The target was the disulfide-bond oxidoreductase YfcG from Synechococcales.

Target sequence: MTITIYGGPQTRASMPRWYLEEKGIPYELVDIALSSGQNLQADFLSVNPFGKLPAMCDQSVTDAAGRPTTLFESGAILLHLAEHHGREATSSSEKSLISQWTHFANSTLAFAIFVPDQKTKILPRLLKQLNTQLSEGFLVGNTWGAADCAVTAYLAYIKLFFPNEDLSPYPQIDILIEETKRRPAYKKVMGIG

Starting minibinder sequence: MKSNEELIQELLEKFDKALEEKGADLGDFSVQDVADVMVILLESAKELGDVDKAVEEFMKKMQ

Structure prediction before any mutation:
Amino acid sequence: MTITIYGGPQTRASMPRWYLEEKGIPYELVDIALSSGQNLQADFLSVNPFGKLPAMCDQSVTDAAGRPTTLFESGAILLHLAEHHGREATSSSEKSLISQWTHFANSTLAFAIFVPDQKTKILPRLLKQLNTQLSEGFLVGNTWGAADCAVTAYLAYIKLFFPNEDLSPYPQIDILIEETKRRPAYKKVMGIG
Amino acid sequence: MKSNEELIQELLEKFDKALEEKGADLGDFSVQDVADVMVILLESAKELGDVDKAVEEFMKKMQ
């Protein structure tokens, strides 16, 4: 395959893999053995010099010397996939909006979900605004894309980790999470039957 | 009966310790990778009724 996703053993590299599965983009998954330090060996460090997962190599997008694109950070991976394979991100405005949402998801939303103080004080405001945005359709453009992938992956974690969290104030988010859990691509990536 | 929050905290602590025993570091995982591992461990612990066994079996599959 021209696209390789690097993940940890038994981990899913779930966000980039979910995007690839939803868009029907062929890829290979390679497990990096963190317990044996494979992430710190020269061959993986050539993909990500910081030794962290997930990472990607794309043989179809090369520099002038013919070297494939390698990326780390799930948000950067998603924007790359959207631009080059996902039939979206066709304008500079769309690229900017996708970048905004992937950064929002990986920093602002992630900390609001997983940091207990922020979950109490910040998350309600974020969910209120996200509920409004999602009631109007997809986050960028007219189809599910990289922005929706990033934000929804984190929203789904709310119910996976905190099933008693009351989402009734945010009905569009509640609906979105339940719909997401039924998507064949999501189920495949998350190992949900 | 333990809440999911309590179970997740216990699983994370045991996973962190198991990683240290193998010479690995939790900090090498992204937030998403840790979240995905916790989903796997949570499911396994509920199925087995045993947090320690869930972590032990996960670590055996992890090279």

All structures described here were predicted by computation, and each outcome was calculated from the modelled interface rather than measured.

The first candidate carried E5->K in the binder's first helix, where the glutamate had rested against target F162. This charge reversal was expected to hurt, and the starting design remained the running best. The variant could not be placed reliably on the target, and the original contact with a neutral ring did not explain why.

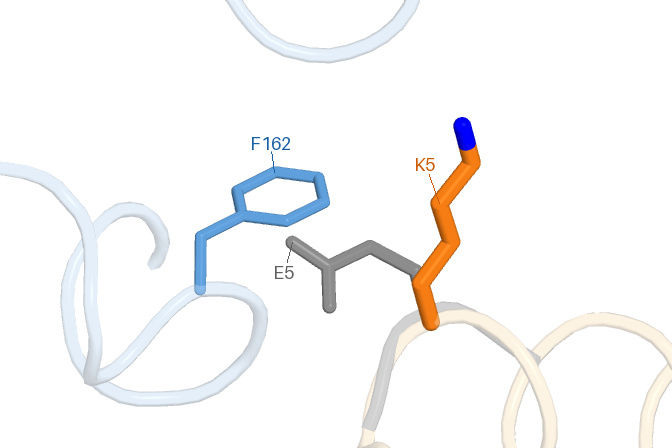
The E5->K site beside target F162, with the old side chain in gray, the new one in orange and the target in blue. Each close-up shows one of several predicted models, with close polar atoms joined by dashes; the text follows the consensus of the predictions, so the two can differ.

In the binder's second helix, D33->Y replaced an aspartate that touched target T11. The prediction was that this would hurt badly, and it was not retained. No dependable binding arrangement emerged, possibly because this design could not readily exchange a small carboxylate for a bulky, neutral ring.

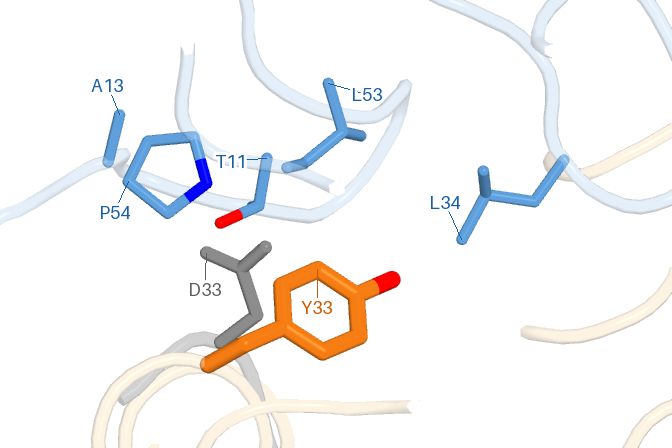
D33->Y among target T11, A13, L34, L53 and P54.

The same aspartate beside target T11 was next lengthened by one methylene, as D33->E. Little difference was expected, and the running best stood. The glutamate hydrogen-bonded to target T11 and the backbone of G8 and A13, and also touched L53, yet these additions brought no evident advantage in this design.

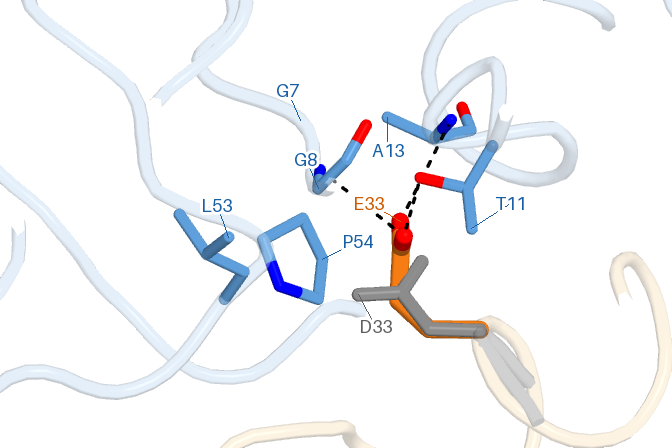
D33->E with target G8, T11, A13 and L53.

S30->V/M38->I altered a binder loop serine that hydrogen-bonded to the backbone of target L53, along with a second-helix methionine lying against target F161. Expected to hurt severely, the pair was discarded. The binder's placement became uncertain. Loss of the serine hydroxyl was a plausible cause, though the shorter, branched isoleucine could also have contributed.

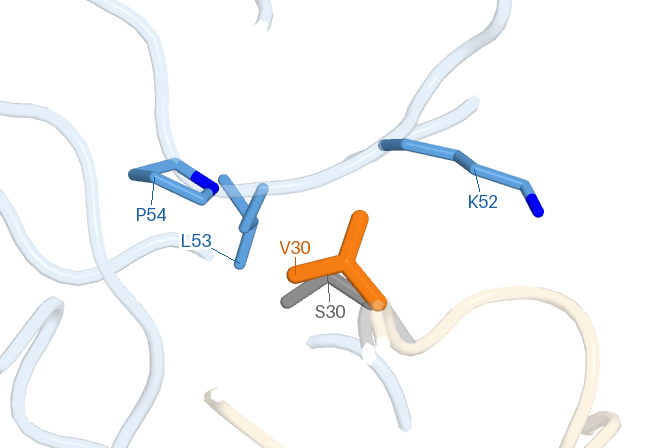
S30->V next to target K52, L53 and P54.

The candidate E5->V/D33->L/D36->S removed three acidic side chains. E5 had touched target F162 and D33 target T11, while D36, in the second helix, lay against target R12 and hydrogen-bonded to S14 and Y157. Together the replacements were expected to hurt, and none was kept. There was no trustworthy model of the complex. Stripping carboxylates from a polar surface near an arginine may have been costly, but the individual effects could not be separated.

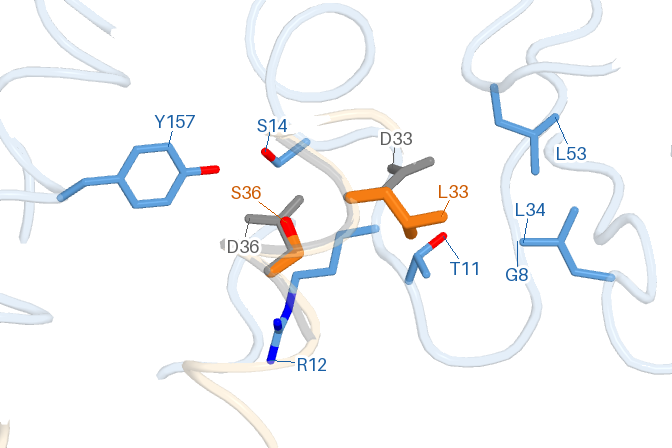
D33->L/D36->S laid onto the earlier design's pose, with target T11, R12, S14 and Y157.

E5->F/F58->H/K61->W changed the glutamate beside target F162 and two third-helix residues that both leaned on target Q10. This combination was expected to hurt greatly, so the starting design again stood. With the bound orientation unresolved, there was no sign that the new rings found useful partners, nor any way to blame one of them.

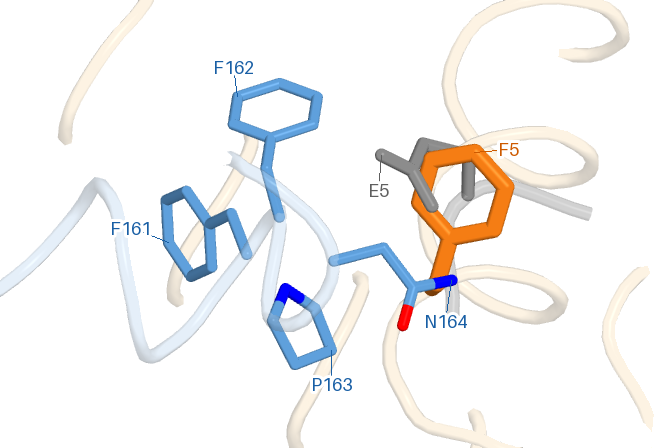
E5->F near target F161, F162, P163 and N164.

I8->L/F29->L involved a first-helix isoleucine in contact with target F161 and a loop phenylalanine against target T11 and L34. The two leucines were expected to help, and this candidate became the running best. Each kept its predecessor's partners, so those contacts alone did not account for the gain. Leucine may have fitted one or both sites more comfortably while preserving their hydrophobic character.

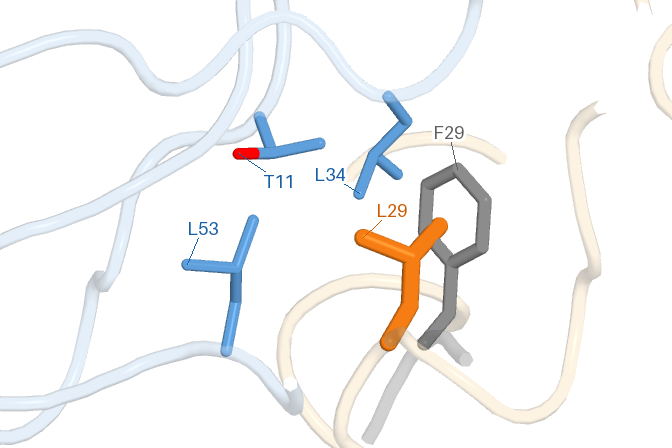
F29->L with target T11, L34 and L53.

On this new background, E5->A/D36->N shortened the side chain touching target F162 and neutralized the aspartate that met target R12 and M190 and hydrogen-bonded to S14 and Y157. It was expected to hurt substantially and went no further. No reliable pose was found. Because asparagine retains the size of aspartate, a need for negative charge near R12 was plausible, although every candidate that altered E5 had also lost its pose.

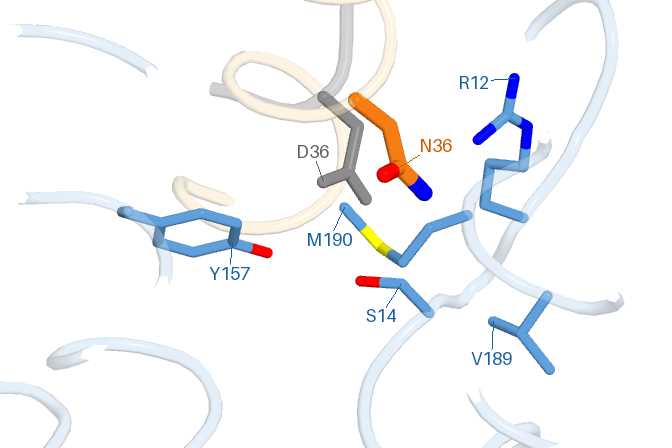
D36->N surrounded by target R12, S14, Y157 and M190.

L29->Q/A35->F/M62->Y spanned three parts of the binder: the loop leucine against target T11 and L34, a second-helix alanine against target Y157 and F161, and a methionine near the C-terminus against target P9 and Q10. The set was expected to hurt considerably and was dropped. Q29 retained only target L34, F35 met target F114, Y154 and Y157, and Y62 merely grazed the surface. Binder V31 lost target F114, although binder L8 gained target F162 and the backbone of binder Q63 bonded to target S35. Crowding by the phenyl ring and poorer hydrophobic packing at the other sites were both possible causes.

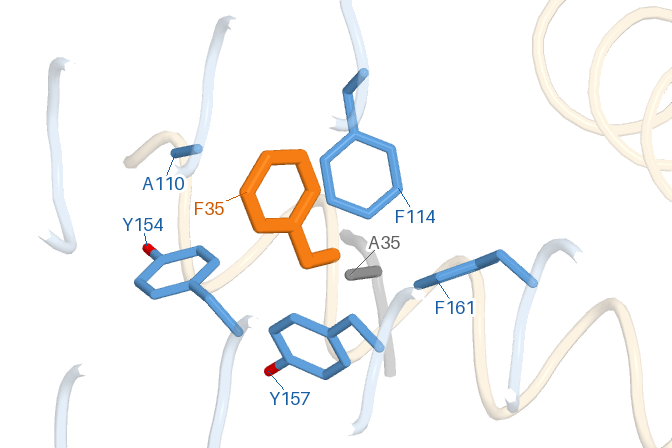
A35->F amid target F114, Y154, Y157 and F161.

A35->H changed only the alanine facing target Y157 and F161. On its own, this replacement was expected to hurt badly, and alanine stayed. The complex could not be modelled with confidence. As with phenylalanine, a rigid ring may have been too large for the space among the target's aromatic side chains.

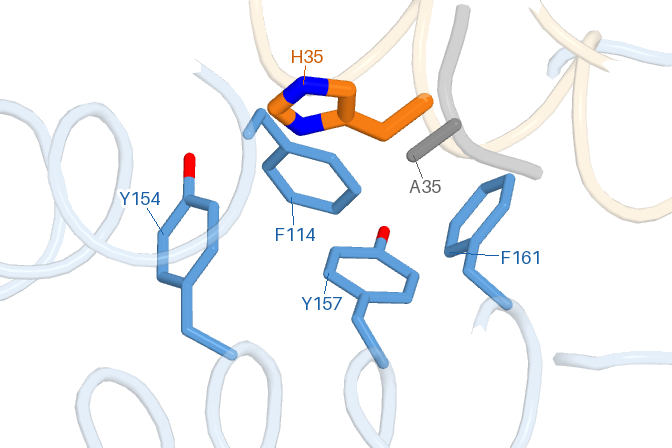
A35->H facing target F114, Y154, Y157 and F161.

Q32->R replaced a second-helix glutamine that lay against target M15 and Y154, hydrogen-bonded to S74, N106 and Y154, and reached Y157 through its own backbone. Arginine was expected to hurt greatly and was not adopted. It still touched target M15 and Y154 but bonded instead to S14 and the backbone of A153, while binder V31, D33 and D36 each lost contacts. The neutral amide, able both to donate and to accept hydrogen bonds, probably matched this site in a way the longer, cationic donor could not.

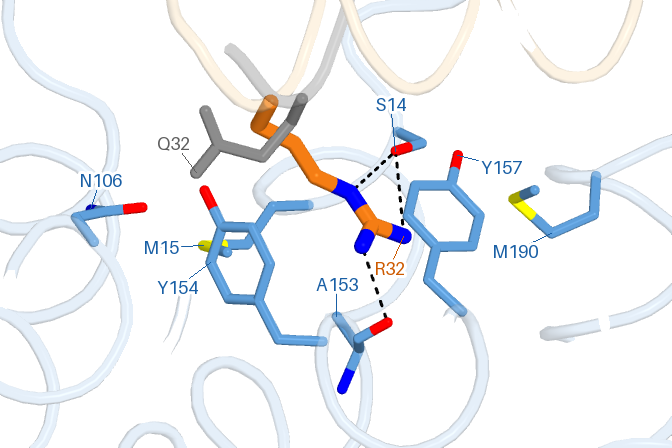
Q32->R with target S14, M15, N106, A153 and Y154.

In D33->Y/A35->L/Q63->Y, the aspartate had touched target T11 and bonded to the backbone of A13, the alanine had faced target Y157 and F161, and the terminal glutamine had only brushed target P9. The three together were expected to hurt, leaving the running best unchanged. Y33 was accommodated this time, against target G8, T11, L34 and L53, but without the bond to A13. L35 added target F114, and Y63 met target S35. Despite some gains elsewhere, binder A24 lost target L34 and binder D28 lost its bonds to target N39 and L53, suggesting that the added bulk disturbed the binder's loop.

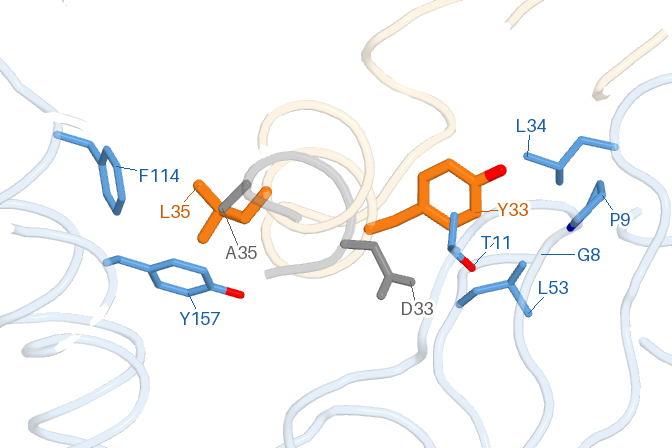
D33->Y/A35->L with target G8, T11, L34, L53, F114 and Y157.

K22->Y/D28->K exchanged a first-helix lysine resting on target S35 and the loop aspartate that hydrogen-bonded to target N39 and, backbone to backbone, to L53. The expectation was that the pair would hurt, and it was set aside. Y22 still touched S35. K28 preserved the L53 bond but traded N39 for the backbone of target F50 and lay against target K52, which lost its bond to binder G27. Bringing two lysines together may have been unfavorable, though the tyrosine's part was not isolated.

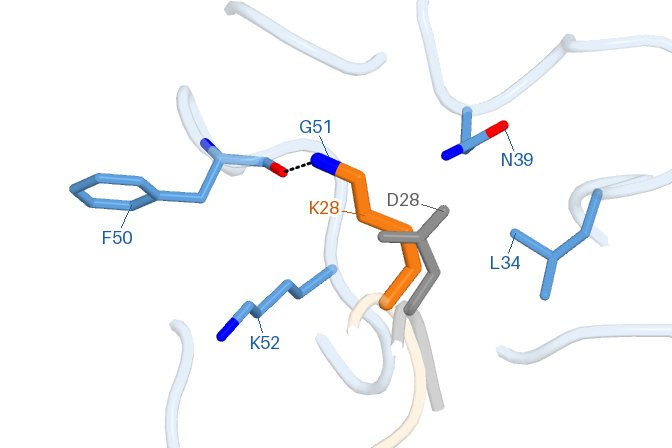
D28->K near target N39, F50, G51 and K52.

D33->E then recurred, now in the design containing L8 and L29, where the aspartate touched target T11 and bonded to the backbone of A13. Here it was expected to help, and it entered the running best. The glutamate hydrogen-bonded to target T11 and reached L53. Binder L29 shifted from target T11 to P9, and the backbone of binder Q63 bonded to target S35, while that of binder Q32 released target Y157. Given the earlier neutral result, the longer acid's value apparently depended on its surroundings, perhaps on the smaller residue at binder position 29.

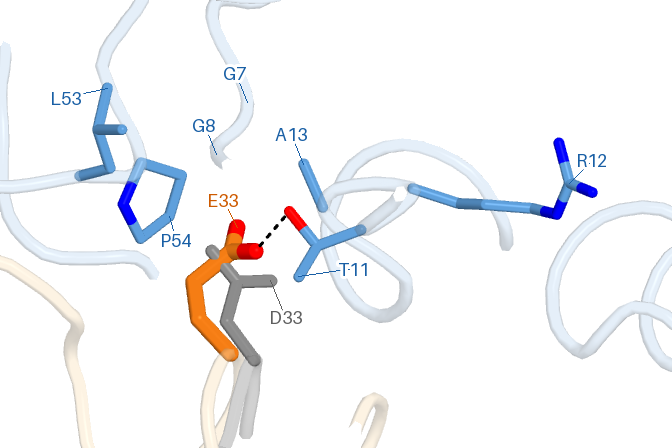
D33->E alongside target G8, T11, R12, A13 and L53.

G27->D/V37->I/Q63->N replaced a loop glycine whose backbone bonded to target K52, a second-helix valine in marginal contact with target P9 and T11, and the terminal glutamine, which touched target A33 and made a backbone bond to S35. This candidate was expected to help, and all three replacements were kept. D27 maintained the K52 bond, I37 only skimmed P9, and N63 added a hydrogen bond to the backbone of target D31. Contact with target L53 passed from binder E33 to L29, and binder V39 lost target Y157. The new terminal bond or a negative charge near K52 could have supplied the benefit, but neither was tested alone.

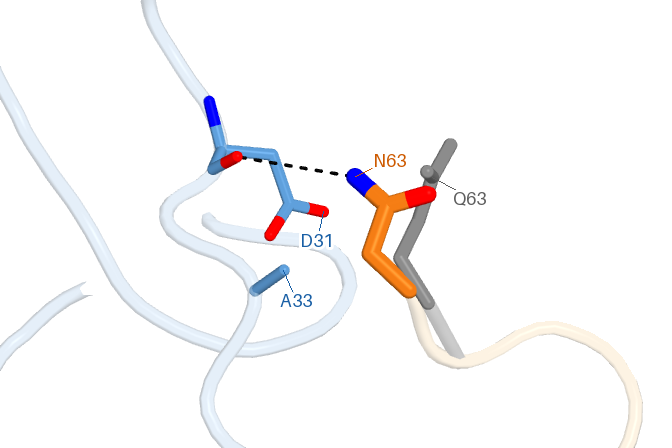
Q63->N beside target D31 and A33.

The best design overall thus carried I8->L/G27->D/F29->L/D33->E/V37->I/Q63->N. Relative to the start, these replacements were together expected to help greatly, and the interface was predicted with confidence.

Final sequence: MKSNEELLQELLEKFDKALEEKGADLDDLSVQEVADIMVILLESAKELGDVDKAVEEFMKKMN

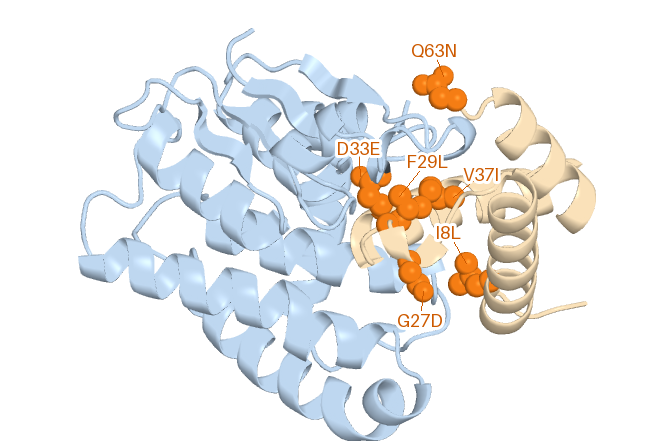
The whole final complex, with the target in pale blue, the binder in pale orange and the side chains that differ from the start as orange spheres.

The predictions favored a binder whose second helix presented a polar core to YfcG. This meant glutamine at position 32 for target S74, N106 and Y154, and an acid at 33 for target T11, preferably glutamate once binder L8 and L29 were present. Aspartate at 36 appeared to suit target R12, S14 and Y157, although it was never replaced alone. Beside this core, binder L8, M38, V39 and a small alanine at 35 covered the aromatic patch around target F161, and position 5 was best left as glutamate. The binder's first loop fared best with leucine at 29 against target P9, L34 and L53, serine at 30, and aspartates at 27 and 28 near target K52, while asparagine at 63 reached the backbone of target D31. These loop and terminal preferences rested on combined replacements. The clearest things to avoid were arginine at 32, tyrosine at 33, a ring at 35 and lysine at 5, with weaker evidence against lysine at 28 and against neutralizing position 36.